# Side chains at the interface of a nanobody and a DUF2794 protein

Let's begin with the surface our nanobody covers on its target, a DUF2794 domain-containing protein. One part is helical and presents leucines, a tyrosine and small residues. The other is made of strands, with aromatic side chains, an aspartate and backbone groups available for hydrogen bonding. Every structure and effect we discuss is computed, and none is measured.

Here is the target: MNLTLVQTGVAQSSPTPLPVVPFDRMELTLILSVYGRKVGQGEWRDYAMDFLRERALFSIYARVSERPLYVVEKAPKLRNKQGQYSVINQQGRILKRGHDLRQVLRVLDPDLAVVE

And here is the starting nanobody: QVQLVESGGGLVQAGGSLRLSCAASGRTSSLILEGWFRRAPGKEREFVATIIWFLDSAFYTDSVKGRFTISRDHAKNTVSLQMNSLRPEDTAVYYCAAGDFSMPPQRFSEPDYWGQGTRVTVSA

This is the structural model for those sequences.
């Protein structure tokens, strides 16, 4: 997969104006809560985060590996279908897809609290 | 655009305590993770503790859990690491680090901003 770096921060704007799909702060907070628990336990060693034209990816790595162990994906084009969030395993199989990121992340972390 | 300045390092005997502080300045509005890494002599830099800006949720590597506490002072825009029950194996240079989520791609092991480091030495 070719992941392209896109920089958008500016007091003077970066001249790379291509639109990308970001994770917002609340989405990142949820994802990072799961990641932090697992990295503290030694299960996960690194992540990479990429904002692409049609999706955002949070890739989770266990050890020295060229392939992520899991990928958390946000694909807004699927928002009105099966849901914009998914977790994908190393074989490329979707473990869970849905509209509610918190519920989707429970496939990785069953103890993740549900917002009430 | 963001500057991180550590303080509080020093020499302490095993069983002792130190408090590290990290002051963040500049354009901090896009930061969401702020935390501490350390590098012991002859070893790779490793994660120690992180705090999620909006939740005050903290996460620790297992070897420091129960001994170290990370906290944030919203008014002073500082993050502190209270280190109790220190051991000789905690000897390292401690770095404050922060992730800027407006500048992907980003890796957990390679935050966008780093302090210069503060040395902690724990003698037996």
């Amino acid at each position: 997969m070719n992941l392209t770096l896109v920089q958008t921060g500016v007091a003077q704007s970066s001249p790379t104006p291509l639109p990308v799909v970001p994770f917002d702060r609340m989405e990142l907070t949820l994802i990072l809560s799961v990641y932090g628990r697992k990295v503290g336990q030694g299960e996960w060693r690194d992540y990479a985060m990429d904002f692409l034209r049609e999706r955002a990816l949070f890739s989770i790595y266990a050890r020295v590996s060229e392939r992520p162990l899991y990928v958390v994906e946000k694909a807004p084009k699927l928002r009105n279908k099966q849901g914009q969030y998914s977790v994908i395993n190393q074989q490329g199989r979707i473990l869970k897809r849905g509209h509610d990121l918190r519920q989707v992340l429970r496939v990785l972390d069953p103890d993740l609290a549900v917002v009430e | 655009q963001v500057q991180l300045v550590e303080s509080g390092g020093g020499l302490v005997q095993a069983g002792g305590s130190l408090r590290l502080s990290c002051a963040a300045s500049g354009r901090t509005s896009s930061l969401i993770l702020e935390g501490w890494f350390r590098r012991a002599p002859g070893k790779e830099r490793e994660f120690v503790a992180t705090i999620i800006w909006f939740l005050d949720s903290a996460f620790y590597t297992d070897s420091v859990k129960g001994r170290f506490t990370i906290s944030r002072d919203h008014a002073k825009n500082t993050v502190s690491l209270q280190m109790n029950s220190l051991r000789p194996e905690d000897t390292a240079v401690y770095y404050c680090a922060a992730g800027d989520f407006s500048m992907p791609p980003q890796r957990f092991s390679e935050p966008d901003y780093w302090g210069q480091g503060t040395r902690v030495t724990v003698s037996a």

Numbering runs sequentially along each chain, without an antibody scheme. At the outset, CDR1 and CDR2 face the helical surface, while CDR3 lies mainly along target D46 to F51. We compare each mutant with the best design so far.

## I32L in CDR1

Our first replacement, I32L, underperforms in silico. The isoleucine only grazes target L28, T29 and L32, and the mutant cannot be placed reliably, so the contacts offer no explanation. We stay with the starting design.

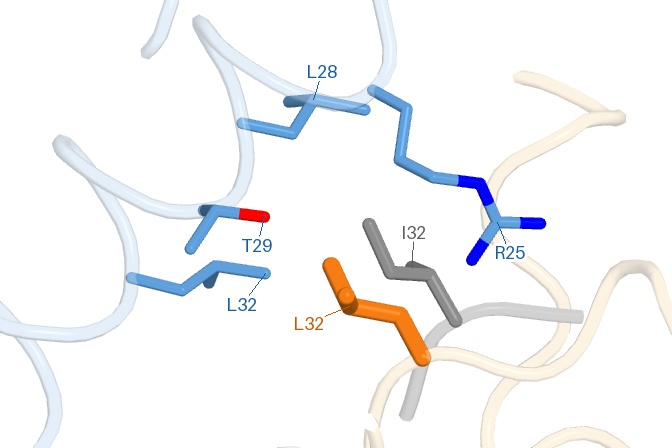
I32L beside target R25, L28, T29 and L32, with the old side chain gray, the new one orange and target residues blue. In every panel, a dashed line is a polar contact in that particular model; the text counts only contacts that most of the models share.

## L33R in CDR1

L33R is predicted to be damaging. The binder's leucine rests against target L32, whereas the arginine mutant has no dependable pose. A charge is probably unwelcome on this nonpolar patch, and leucine stays.

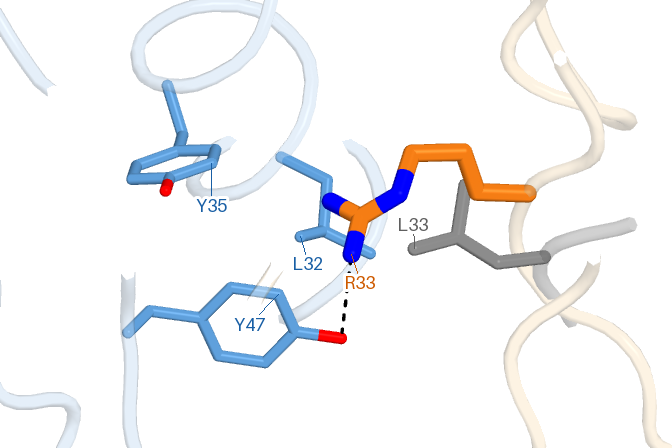
L33R with target L32, Y35 and Y47.

## R107H in CDR3

R107H is expected to reduce affinity. Arginine forms a salt bridge with target D46 and lies against A48. The mutant's placement is uncertain, but histidine, shorter and mostly uncharged, would presumably struggle to replace that bridge. We keep arginine.

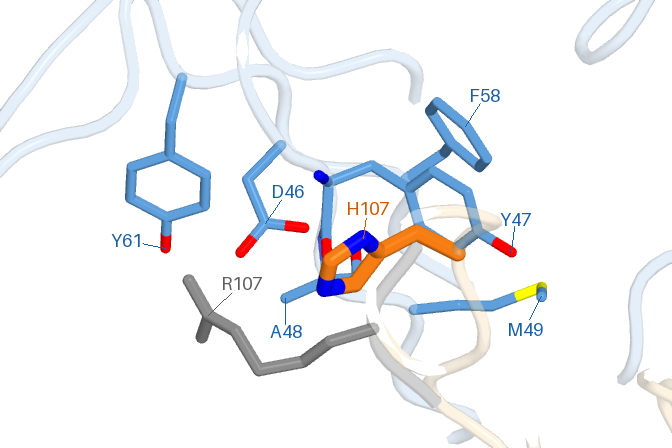
R107H laid onto the earlier design's pose, near target D46, Y47 and A48.

## L55A in CDR2

L55A outperforms the starting design in silico. Leucine packs against target T29, which alanine merely brushes. Perhaps a bulky hydrophobic group costs more than it contributes beside this small polar residue. We carry L55A forward.

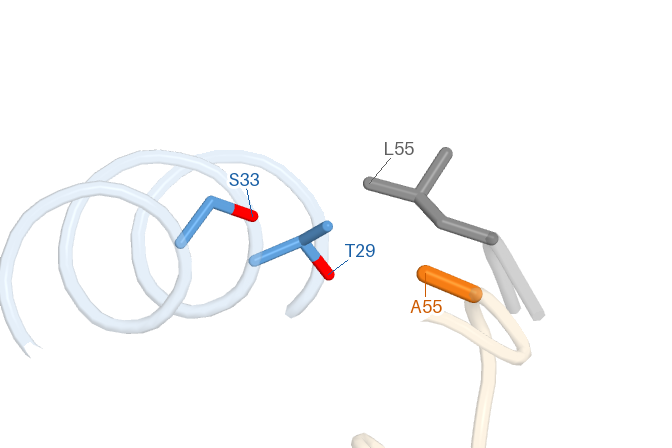
L55A beside target T29 and S33.

## L33I in CDR1

L33I is predicted to be strongly deleterious, and we leave it behind. The binder's leucine now contacts both target L32 and Y47; with isoleucine, no convincing arrangement emerges. These side chains have the same size, which suggests that branching next to the backbone spoils the fit.

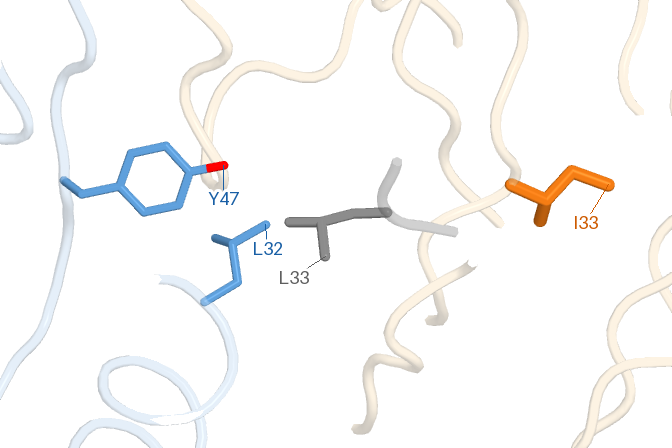
L33I superimposed on the earlier design's pose, with target L32 and Y47.

## F59L in CDR2

With F59L, we expect a large reduction in affinity. The phenylalanine covers target G36 and V39, while the mutant's position is unresolved. Glycine leaves a helix surface open, and a flat ring plausibly covers it better than leucine can. The ring stays.

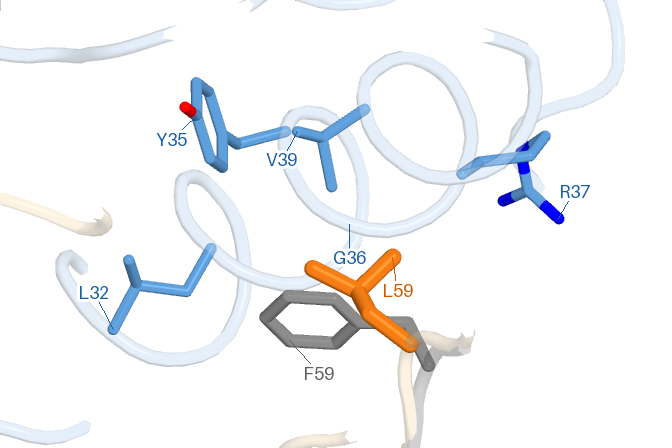
F59L laid onto the earlier design's pose, near target Y35, G36 and V39.

## F101L in CDR3

F101L is predicted to be advantageous. Leucine keeps the contact with target L28 and trades M49 for F51. Elsewhere, binder F54 gains target L28 and framework residue D62 gains target G40, while binder L33 loses target L32 and binder P104 loses target F51. The smaller side chain may let the whole interface resettle. This becomes the best design so far.

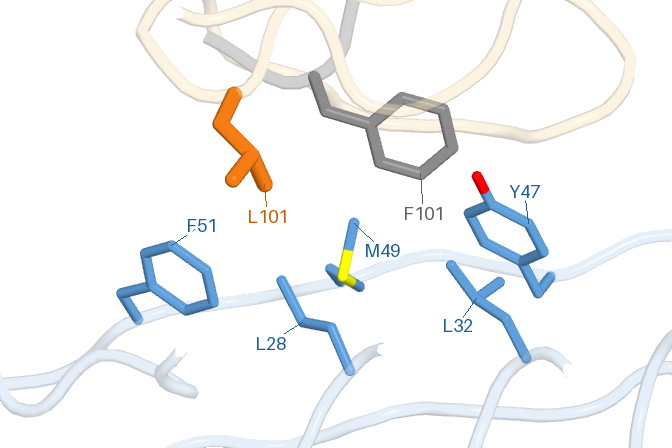
F101L among target L28, M49 and F51.

## R107E in CDR3

R107E underperforms severely in silico. Arginine pairs with target D46 and touches A48; the glutamate mutant has no trustworthy pose. Repulsion between two carboxylates is a likely reason, and we retain arginine.

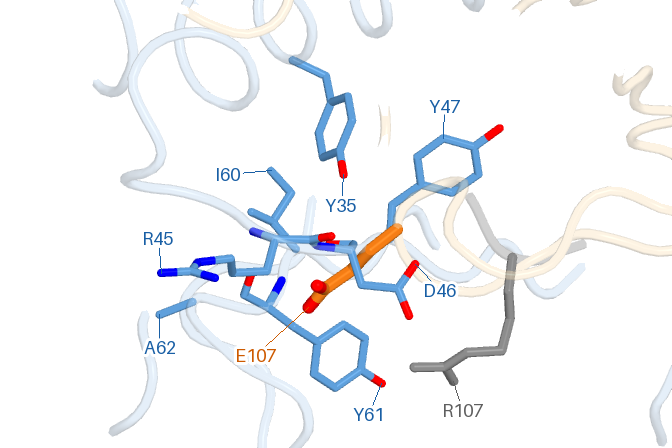
R107E overlaid on the earlier design's pose, near target R45, D46 and Y47.

## F108L in CDR3

F108L is predicted to be highly damaging. Phenylalanine nestles against target Y35 and Y47, and its backbone hydrogen-bonds to D46 and Y47. We cannot place the mutant with confidence, but the loss of aromatic packing may be responsible. F108 remains.

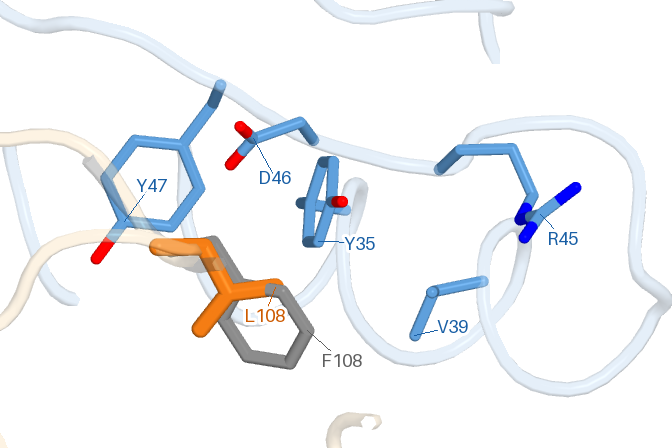
F108L with target Y35, V39, D46 and Y47.

## I32L in CDR1, revisited

We return to I32L, and this time it is predicted to be beneficial. Isoleucine here packs against target L28 and L32, and leucine against only the latter, so the contacts do not explain the gain. The binder now carries L55A and F101L, which may change what fits. We adopt I32L.

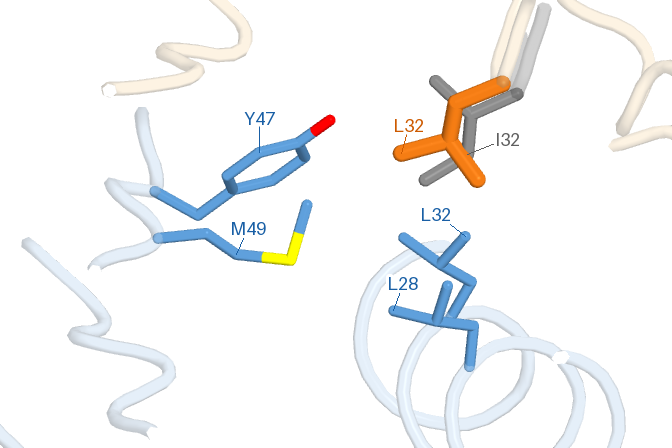
I32L beside target L28, L32, Y47 and M49.

## F54Y in CDR2

For F54Y, the prediction is reduced affinity. Phenylalanine lies against target R25 and L28. Tyrosine keeps R25 and hydrogen-bonds to its backbone, but gives up L28. Binder S29 also gains a backbone hydrogen bond to target R25, and binder F108 gains packing on target D46. These additions may not repay the lost nonpolar contact, and we keep phenylalanine.

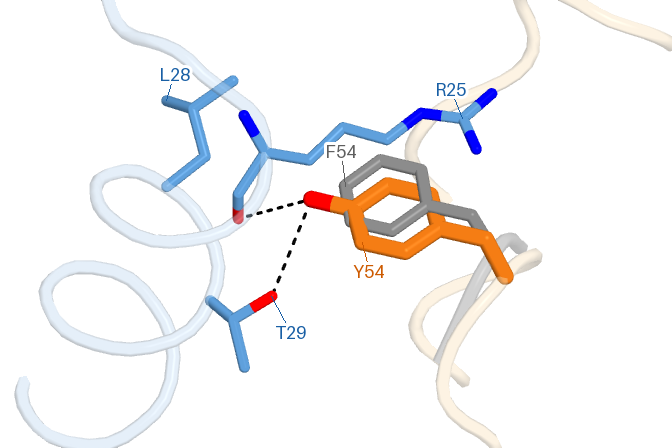
F54Y against target R25, L28 and T29.

## F108L in CDR3, revisited

Tried on the current design, F108L again underperforms by a wide margin in silico. Leucine still reaches target Y35 and Y47 and keeps the backbone hydrogen bond to D46, but the backbone pairing with Y47 disappears. The ring, which we retain, may help hold the loop against the strand.

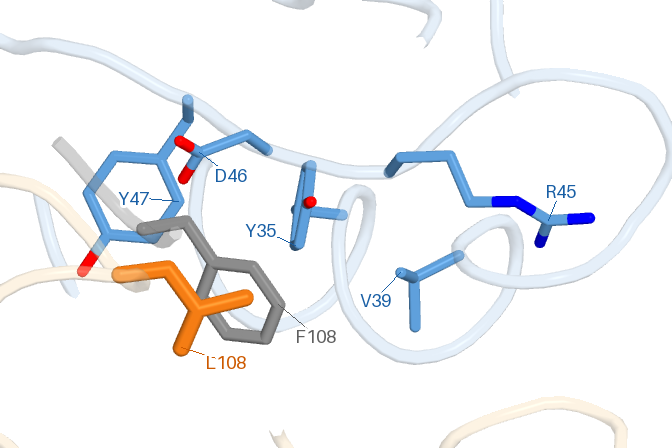
F108L near target Y35, D46 and Y47.

## S29G in CDR1

S29G is predicted to be neutral. Serine and glycine both just skim target R25, so the side chain appears to contribute little. The best design so far is unchanged.

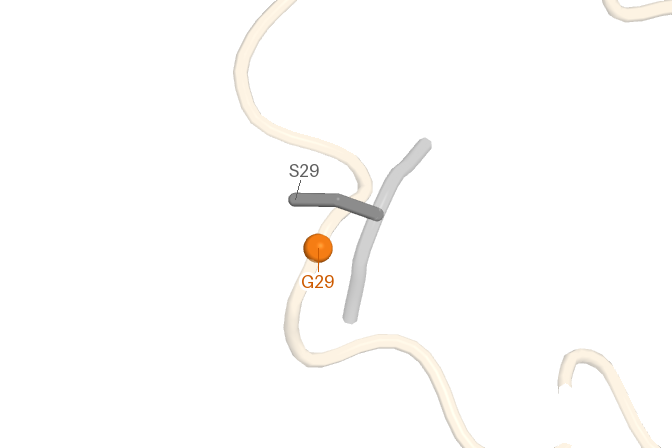
S29G, with no target residue close enough to be drawn.

## F108I in CDR3

We expect F108I to reduce affinity sharply. Phenylalanine's packing on target Y35 and Y47 and its backbone hydrogen bonds give way to an uncertain pose. As with leucine, hydrophobicity alone seems a poor substitute for the ring, so F108 stays.

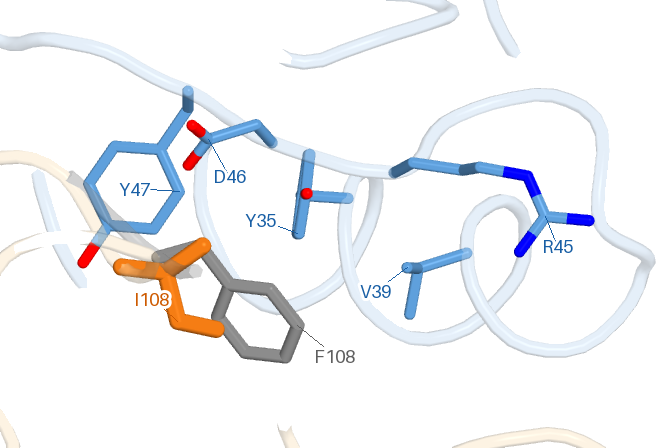
F108I with target Y35, V39, D46 and Y47.

## E34V in CDR1

E34V is expected to enhance affinity. Neither side chain makes lasting contact with the target, although binder F108 gains packing against target D46. The effect is presumably indirect, perhaps through better support for the binding loops once the charge is gone. We carry E34V forward.

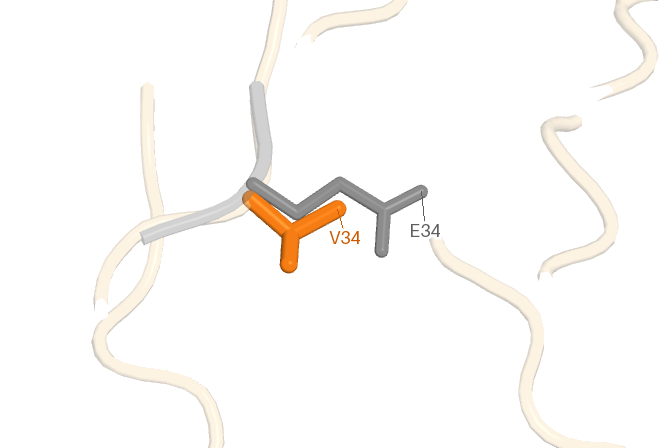
E34V, with no target residue near enough to show.

## P105G in CDR3

P105G is predicted to be tolerated, with little net change. Proline lightly touches target M49 and D50, and glycine makes no consistent contact. Binder F47 picks up target V39, while binder D62 loses its packing and backbone hydrogen bond with target G40. These shifts may cancel, and we keep proline.

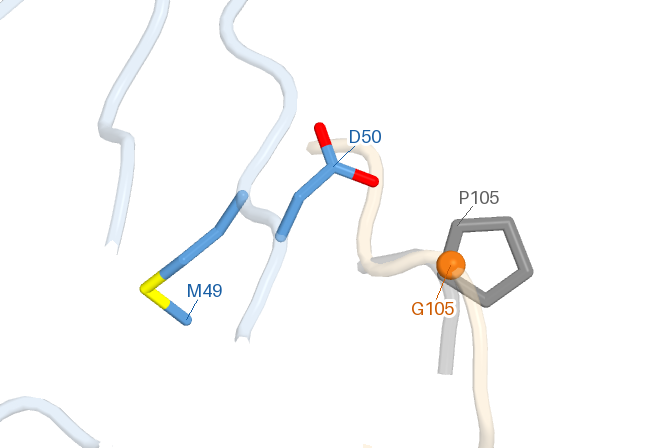
P105G beside target M49 and D50.

## S57L in CDR2

In silico, S57L performs about as well as the best design so far. Serine scarcely reaches target T29, whereas leucine packs against T29 and S33. Meanwhile binder F108 loses its packing on target D46, possibly offsetting the gain. Serine stays.

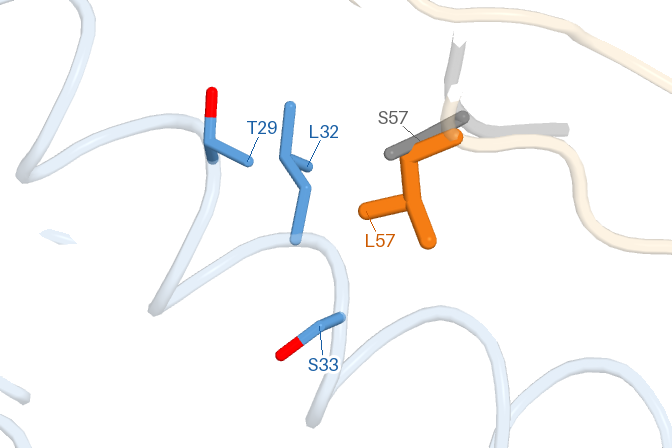
S57L near target T29, L32 and S33.

## L33R in CDR1, revisited

In this background, L33R is predicted to be severely deleterious. Arginine offers a hydrogen bond to target Y47 in place of leucine's packing against target L32 and Y47. That seems poor compensation for a close nonpolar fit, and leucine remains.

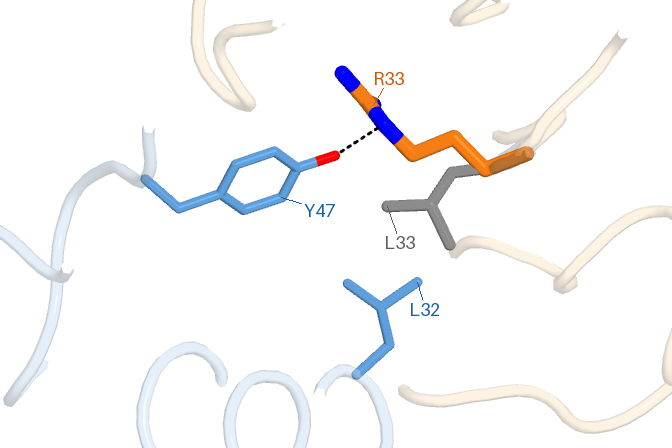
L33R beside target L32 and Y47.

## R107P in CDR3

R107P underperforms in silico. The salt bridge to target D46 and the packing on A48 vanish, leaving glancing contacts with D46 and Y47. Binder P105 gains target M49 and F51, but binder F54 and F59 lose target L28 and Y35 respectively, and binder Q106 loses its backbone pairing with M49. Proline may distort the loop as well as removing the charge. We keep arginine.

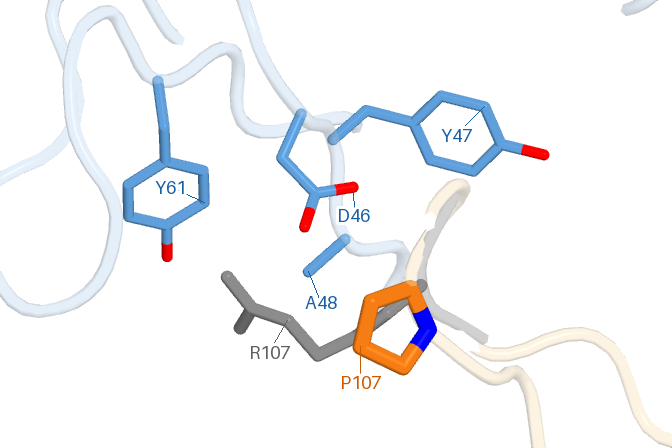
R107P with target D46, Y47, A48 and Y61.

## I32L, E34V, L55A and F101L together

The best design overall carries these four replacements. It far outperforms the start in silico, and its interface is predicted with confidence.

Its sequence is: QVQLVESGGGLVQAGGSLRLSCAASGRTSSLLLVGWFRRAPGKEREFVATIIWFADSAFYTDSVKGRFTISRDHAKNTVSLQMNSLRPEDTAVYYCAAGDLSMPPQRFSEPDYWGQGTRVTVSA

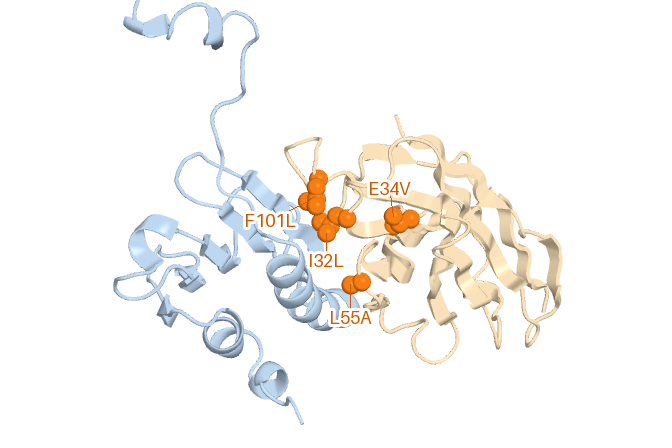
The whole final complex, with the target pale blue, the binder pale orange and the side chains from I32L, E34V, L55A and F101L as orange spheres.

So what does this target want from a binder? Along its strand, the predictions favor a CDR3 that pairs backbone to backbone, through binder Q106 and F108, with target M49 and Y47. They favor arginine at binder position 107 opposite target D46, which binder S109 also hydrogen-bonds, and an aromatic ring at 108 against target Y35 and Y47.

Over the helical surface, they favor leucines at binder positions 32, 33 and 101 around target L28 and L32, although the preference at binder position 32 depends on the background. Phenylalanine suits binder position 54, beside target R25 and L28, and position 59, over target G36. Elsewhere on the binder, a small alanine is preferred at 55 and valine at 34, while the replacements tried at 29, 57 and 105 make little difference.

What the predictions tell us to avoid in the binder is a charge or a beta-branched side chain at 33, a ring hydroxyl at 54, an aliphatic substitute for the ring at 59 or 108, and the loss of arginine at 107, above all to an acidic residue.